# A helical minibinder against a BadM/Rrf2 family regulator

The target was a bacterial transcriptional regulator of the BadM/Rrf2 family, possibly a single domain of the full protein. Its site ran along a helix with exposed hydrophobic side chains and took in the nearby N-terminus and parts of the C-terminal region.

Target sequence: MRITTRGRYALRATLALARLSMDGSPVSISRLSEKEQISSVFLEQIFFKLRKAGIVESIRGPGGGFKISQPLDQITIKNVLDAAGEGLVLSPCGNIKKSCSHLNDCISYAIWAEATELVNNFFSSMTLGSIIKKYSAQFDNNIASCKD

The starting binder had 74 residues and met the site mainly through its second and third helices and the loop between them.

Starting binder sequence: SKEERERRRFYRELDRELAKMERAGFEPDLVEFFRDIGRLFRNGYVPRKQFKEFKRLFKKLKRAFREYLKRKAQ

Predicted complex (target, then binder):
């Protein structure tokens, strides 16, 4: 399994957008580029795909930029990786599982299939909202109350 | 906690066994897949059900590795 550079950047950029736009204000590509250390050209490519998938929307004009277009609890990590295009590569033969020449190794194929299902279920069970809430709770606990 | 110790012990075993499989040339892409799942699950919050599923799956991989070693020794 490989989370590609495109997949990693899509996840980081979308999470940064969600955090920086908590007050509802759009966030510029240049601000995201500076915050996440991702080139503006690459972020434009990523956000074009995320907009096409309905995950983000663009706001034109002064003070414009991008914002999340759906409730954070409705956007799965799987959604972001799929929208990025080839954000997650699970097989050496790409996403063509049945046509892989390694299928004659039945034990290895069965383990591949189960591992694939485990990973897909994991990413489909996680949302942007759940990740942001978890980090906020952990941060508050580490500062205000019990630790270990 | 008891669960945190269980998970730390499992991931140490995971790393050790995957390194053995890699050095033996056993299924390099599948070994790397398990290594990536291990990184993903170790660094994120993973419900106990999914952690147990990963443990069962790793047990299947170890069994396949033992069979590989038997065939290679012949």
């Amino acid at each position: 399994m490989r989370i590609t550079t495109r997949g990693r950047y899509a996840l980081r950029a979308t999470l940064a957008l969600a955090r920086l736009s908590m007050d509802g204000s759009p966030v510029s590509i240049s601000r995201l580029s500076e915050k996440e250390q991702i080139s503006s050209v690459f972020l434009e490519q990523i956000f074009f795909k995320l907009r096409k998938a309905g995950i983000v929307e663009s706001i034109r004009g002064p003070g414009g930029g991008f914002k999340i277009s759906q409730p954070l609890d409705q956007i799965t990590i799987k959604n972001v990786l799929d929208a990025a295009g080839e954000g997650l590569v699970l097989s050496p033969c790409g996403n063509i599982k049945k046509s892989c020449s390694h299928l004659n190794d039945c034990i290895s194929y069965a383990i591949w299939a189960e591992a694939t299902e485990l990973v897909n279920n994991f990413f489909s069970s996680m949302t942007l909202g759940s990740i942001i809430k978890k980090y906020s709770a952990q941060f508050d606990n580490n500062i205000a109350s019990c630790k270990d | 906690s008891k669960e945190e110790r269980e998970r730390r012990r499992f991931y140490r075993e995971l790393d050790r066994e995957l390194a053995k499989m890699e050095r033996a040339g056993f299924e390099p892409d599948l070994v790397e897949f398990f290594r990536d799942i291990g990184r993903l699950f170790r660094n994120g919050y993973v419900p106990r059900k999914q952690f147990k599923e990963f443990k069962r799956l790793f047990k299947k991989l170890k069994r396949a590795f033992r069979e590989y070693l038997k065939r290679k020794a012949q």

All structures and binding outcomes described here came from computation, not measurement. Each mutant was built on the best design up to that point, called the incumbent, and compared with it.

## The middle of the target helix

The first mutant combined Gln50Phe and Leu57Ile in binder helix 3 and was predicted to improve binding. Gln50 had touched only target Phe122, whereas the phenylalanine spread across target Leu118, Asn121, Phe122 and Ser125. At position 57, isoleucine kept target Glu114 and Ala115 but exchanged Ile111 for Leu118. Both replacements thus gathered nonpolar surface around target Leu118, a plausible source of the gain, although this mutant could not divide the credit. Both were carried forward.

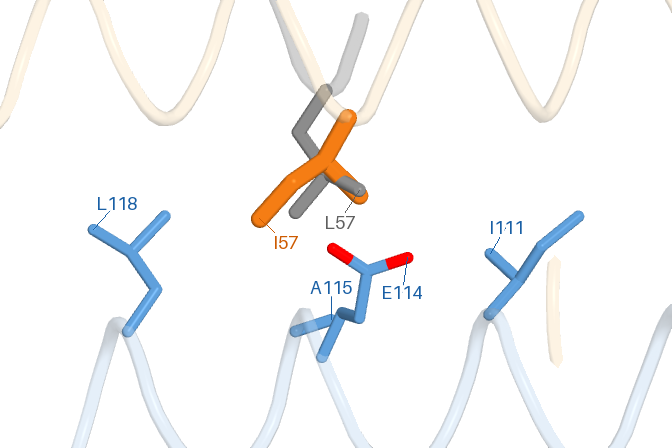
The Leu57Ile replacement is shown with the old side chain in gray, the new one in orange, and target Ile111, Glu114, Ala115 and Leu118 in blue. These views use one predicted model apiece and draw its polar contacts as dashes; a bond that most other predictions lack is treated as absent in the text.

Val46Trp, in the binder's connecting loop, was computed to be unfavorable. Tryptophan lay against target Phe122 just as valine had, so its much larger ring found no additional partner and may have been awkward for the loop to accommodate. A new salt bridge between binder Glu32 and target Arg2 did not rescue the mutant, and Val46 stayed.

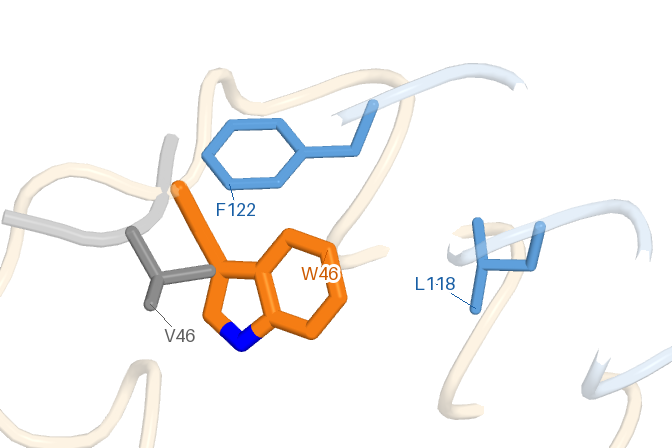
Val46Trp is shown beside target Leu118 and Phe122.

## Binder helix 2 and the connecting loop

Phe33Met, in binder helix 2, was predicted to improve binding and entered the incumbent. The phenylalanine had reached target Met1, Leu90, Trp112, Ala115 and Thr116, while methionine retained Trp112, Ala115 and Thr116. The shorter reach did not itself explain the gain. A flexible, unbranched side chain may have fitted the target helix more comfortably than a rigid ring.

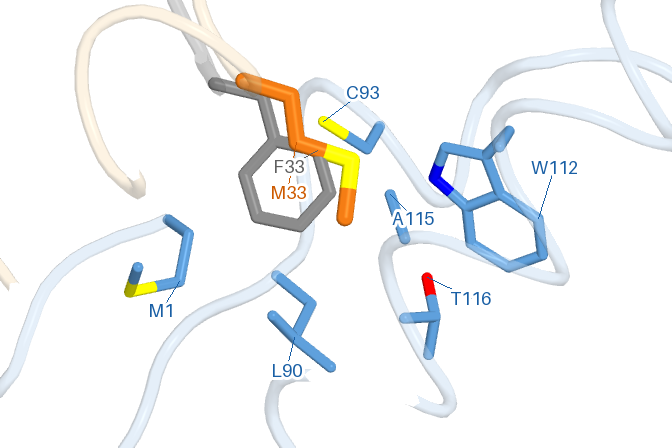
Phe33Met is shown among target Met1, Leu90, Cys93, Trp112, Ala115 and Thr116.

The next mutant, Leu40Val, was predicted to impair binding severely. From binder helix 2, leucine had reached a hydrophobic cluster of target Met1, Phe122, Phe123 and Cys146. Valine met only target Ile3 and Phe123, and the binder settled in a different position, with its Asp29 leaving target Pro92 and its Asp36 leaving target Met1. Leucine's extra length appeared to help seat the whole helix, and it was retained.

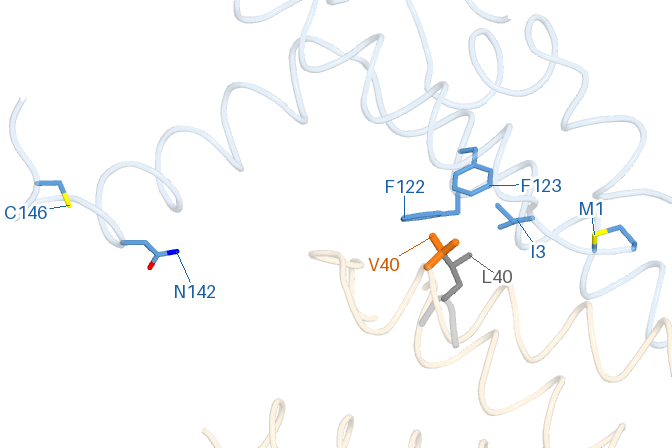
Leu40Val is shown with target Met1, Ile3, Phe122, Phe123, Asn142 and Cys146.

Together, Phe41Met in helix 2 and Val46Ile in the loop were computed to be unfavorable. Binder Phe41 had bridged target Leu118 and Phe122, but methionine held only Leu118. Isoleucine at position 46 kept valine's contact with target Phe122. The lost pairing of aromatic rings was the more visible explanation, though neither replacement was tested alone. Neither was kept.

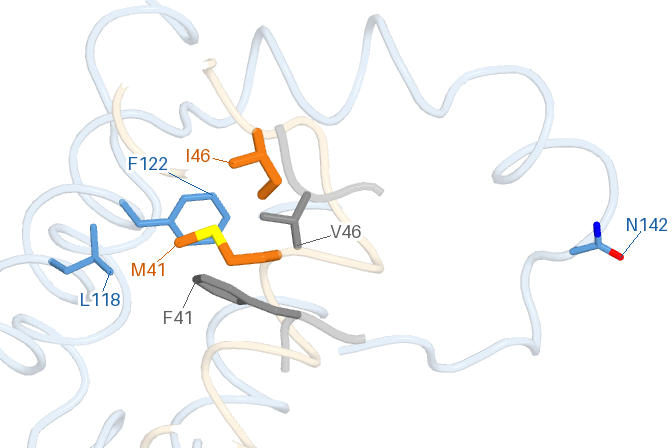
Phe41Met and Val46Ile are shown near target Leu118, Phe122 and Asn142.

With Leu30Ile, binding was predicted to weaken. Near the start of binder helix 2, leucine had rested against target Ser108, Ile111 and Trp112, and its isomer lost Ile111. The two side chains are equal in size, so shape was the likely cause: isoleucine branches closer to the backbone and presents its methyl groups differently. Leu30 remained.

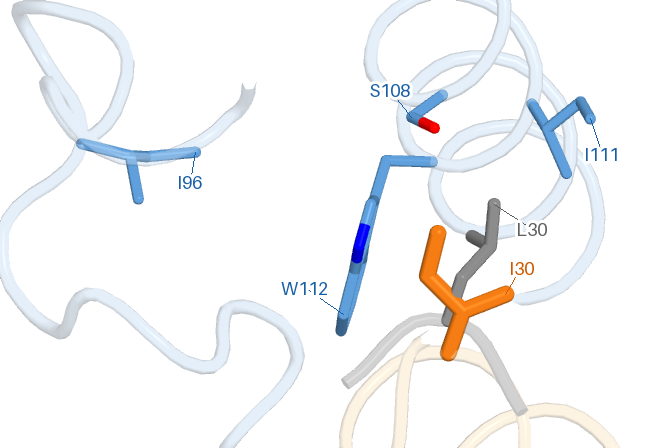
Leu30Ile is shown with target Ile96, Ser108, Ile111 and Trp112.

## The hydrophobic face from Ile111 to Phe122

Phe54Leu, in binder helix 3, was predicted to impair binding and was set aside. Both side chains touched target Leu118, so no change of partner accounted for the result. The larger ring may have covered that residue more fully or better supported the binder's own helices.

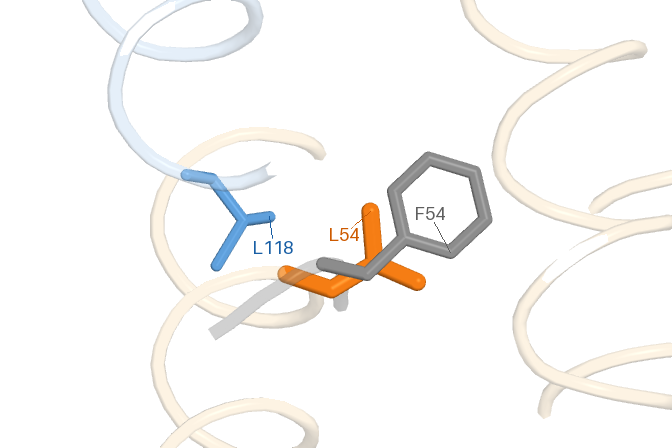
Phe54Leu is shown against target Leu118.

A mutant carrying Ile37Phe and Arg39Leu, both in helix 2, was computed to be strongly unfavorable. Phenylalanine added target Ala115 to the isoleucine's contact with Val119, while leucine gave up the arginine's faint contact with target Ser145. Elsewhere, binder Asp29, Met33 and Asp36 lost target Pro92, Thr116 and Met1, respectively. Those losses along one helix suggested that the bulkier ring had wedged it away from the target, but a contribution from Arg39Leu could not be excluded. The incumbent stood.

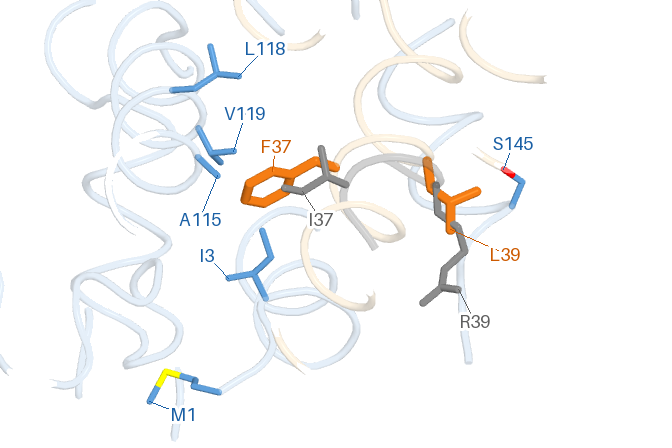
Ile37Phe and Arg39Leu are shown with target Met1, Ile3, Ala115, Leu118, Val119 and Ser145.

Asp29Pro and Phe34Leu, also in helix 2, were jointly predicted to improve binding. Asp29 had touched target Pro92, whereas the proline had no consistent partner in this model. Phe34 had covered target Ile111 and Ala115, but leucine merely grazed Ala115, and binder Leu61 also drew back from target Ile111. The contacts therefore offered no explanation. Proline can suit the first turn of a helix, and leucine might have eased crowding within the binder, but these remained conjectures. Both replacements joined the incumbent.

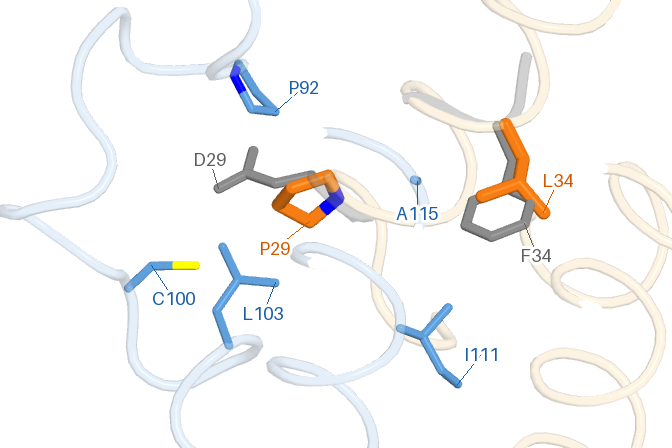
Asp29Pro and Phe34Leu are shown near target Pro92, Cys100, Leu103, Ile111 and Ala115.

For Phe54Val, the prediction was a large impairment of binding. Valine lost target Leu118 and only brushed Phe122, and the binder moved on the site. Binder Pro29, Glu32 and Met33 found new partners, but Leu30 left target Ser108, and Asp36 lost both its packing and its backbone hydrogen bond with target Met1. Taken with the leucine result, this suggested that shrinking position 54 progressively removed support for the binding arrangement. Phe54 was kept.

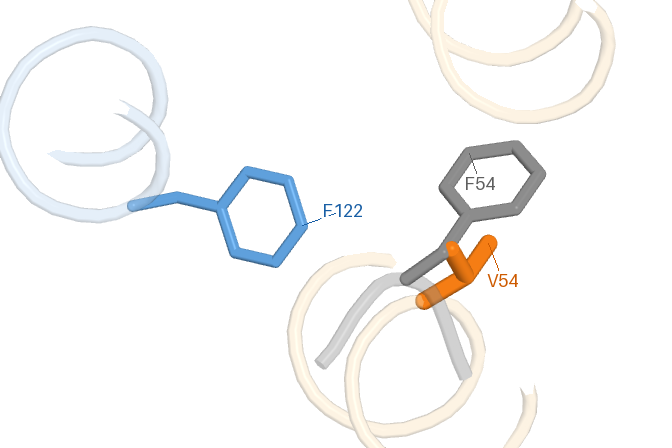
Phe54Val is shown near target Phe122, with the old binder laid onto the new pose.

The pairing of Phe41Trp in helix 2 with Leu61Glu in helix 3 was computed to be highly unfavorable. In the incumbent, Phe41 had contacted target Leu118 and Phe122, and Leu61 had lain just within reach of target Ile111. The mutant could not be placed on the target with confidence, so its contacts could not be read. Extra bulk at position 41 or a charge beside a nonpolar patch could each have been responsible. Both replacements were dropped.

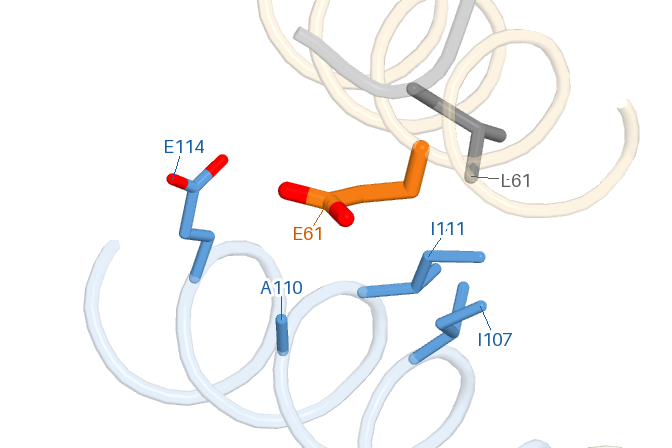
Leu61Glu is shown near target Ile107, Ala110, Ile111 and Glu114.

## Polar contacts around the rim

Asp36Leu, in binder helix 2, was predicted to impair binding. Aspartate had both touched target Met1 and formed a hydrogen bond to its backbone. Leucine lay against target Met1 and Ile3 but could not make that bond. Binder Val46 regained target Phe122, while Leu40 lost target Met1 and Tyr45 lost a backbone hydrogen bond with target Asn142. Added nonpolar contact seemed a poor exchange for these polar interactions, and Asp36 stayed.

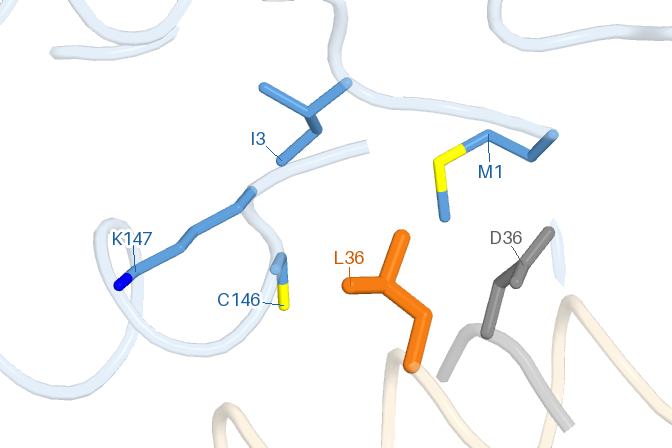
Asp36Leu is shown with target Met1, Ile3, Cys146 and Lys147.

On its own, Phe50Asn in helix 3 was computed to be unfavorable. Asparagine kept target Phe122 but gave up Leu118, Asn121 and Ser125, much like the original glutamine. Binder Pro47 gained contact with target Phe122 without making up the difference. This supported the value of a broad nonpolar side chain at position 50, though it did not establish what Leu57Ile had contributed earlier. The phenylalanine was retained.

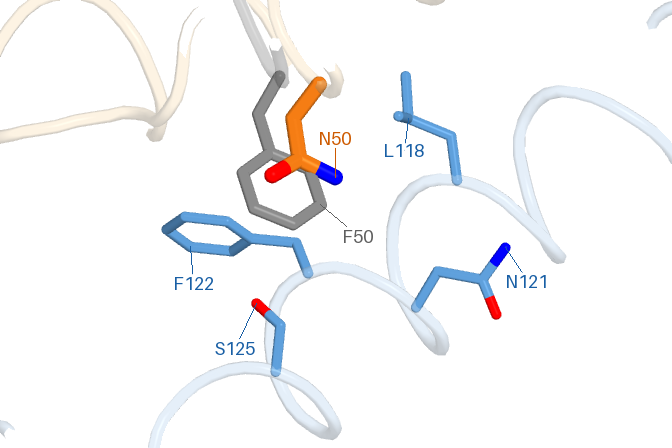
Phe50Asn is shown against target Leu118, Asn121, Phe122 and Ser125.

Glu27Ser, in the loop before binder helix 2, was predicted to improve binding and became part of the incumbent. Glutamate had touched and hydrogen-bonded to target Ser108, which serine only skimmed. Farther along, binder Asp36 gained contact with target Lys147, and Arg39 with target Ser145. A small serine may have capped the helix or let it settle toward those residues. Glu27 had also lain near the similarly charged target Asp105 in the starting model, although that proximity was no longer evident by this stage.

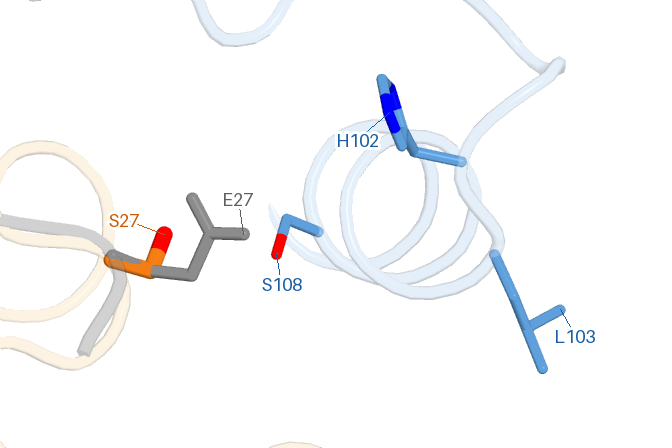
Glu27Ser is shown near target His102, Leu103 and Ser108.

## The target's Lys147 and the patch around Leu118

Combining Glu32Asp in helix 2 with Phe54Trp in helix 3 was predicted to impair binding sharply. Binder Glu32 had formed a salt bridge with target Lys147, which the shorter aspartate failed to maintain. Tryptophan touched target Leu118, as phenylalanine had, and gained no partner. Binder Asp36 also lost its packing and salt bridge with target Lys147, and Arg39 left target Ser145. Either the shortened acid or the enlarged ring could have loosened this edge, and neither was adopted.

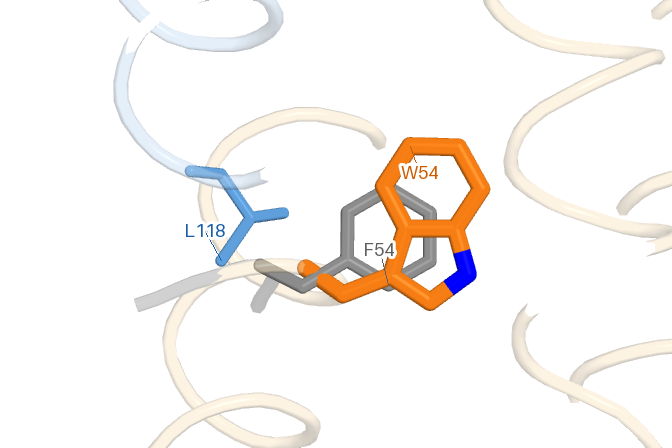
Phe54Trp is shown against target Leu118.

Phe41Trp and Phe50Tyr, in helices 2 and 3, were together computed to be very unfavorable. Tryptophan preserved the contacts with target Leu118 and Phe122. Tyrosine kept target Leu118, Asn121 and Phe122 and turned the Ser125 contact into a hydrogen bond. However, binder Glu32 and Asp36 both lost their salt bridges to target Lys147. Phe41Trp had now appeared in two mutants with large predicted losses, which cast suspicion on its bulk without isolating it. The incumbent was unchanged.

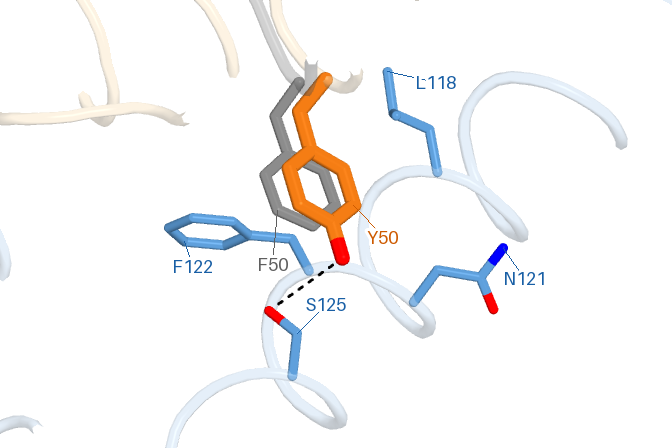
Phe50Tyr is shown with target Leu118, Asn121, Phe122 and Ser125.

## What the predictions favored at this site

The best design overall carried Glu27Ser, Asp29Pro, Phe33Met, Phe34Leu, Gln50Phe and Leu57Ile. It was predicted to bind far better than the starting design, and its interface was modelled with confidence.

Final binder sequence: SKEERERRRFYRELDRELAKMERAGFSPPLVEMLRDIGRLFRNGYVPRKFFKEFKRIFKKLKRAFREYLKRKAQ

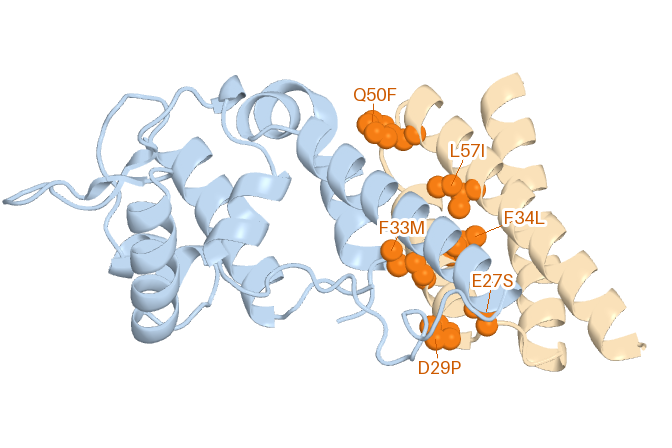
The final complex is shown with the target in pale blue, the binder in pale orange, and side chains that differ from the start as orange spheres.

The predictions favored a closely fitted hydrophobic face along the target helix from Ile111 to Phe123. At one end, binder Leu30 and the flexible Met33 covered target Trp112 and its neighbors, with Ile37 and Ile57 flanking target Ala115. At the other, binder Phe41, Phe50 and Phe54 surrounded target Leu118, and Leu40 reached toward target Met1, Phe122 and Phe123. Single replacements supported leucine at binder positions 30 and 40 and phenylalanine at 50 and 54. The case for Ile37, Phe41 and Ile57 rested on paired changes.

Around the rim, the models favored a small serine at binder position 27 and an aspartate at 36 able to bond to the backbone of target Met1. The best design also paired binder Glu32 and Asp36 with target Lys147, and binder Arg56 and Lys60 with target Glu114.

The predictions argued against shortening binder positions 40 or 54, a small polar residue at 50, isoleucine at 30, leucine at 36 and tryptophan at 46. Larger rings at 37, 41 and 54 also warranted caution, though they were tried only in combination. Side chains of the appropriate length and shape fared better than added bulk or extra contacts alone.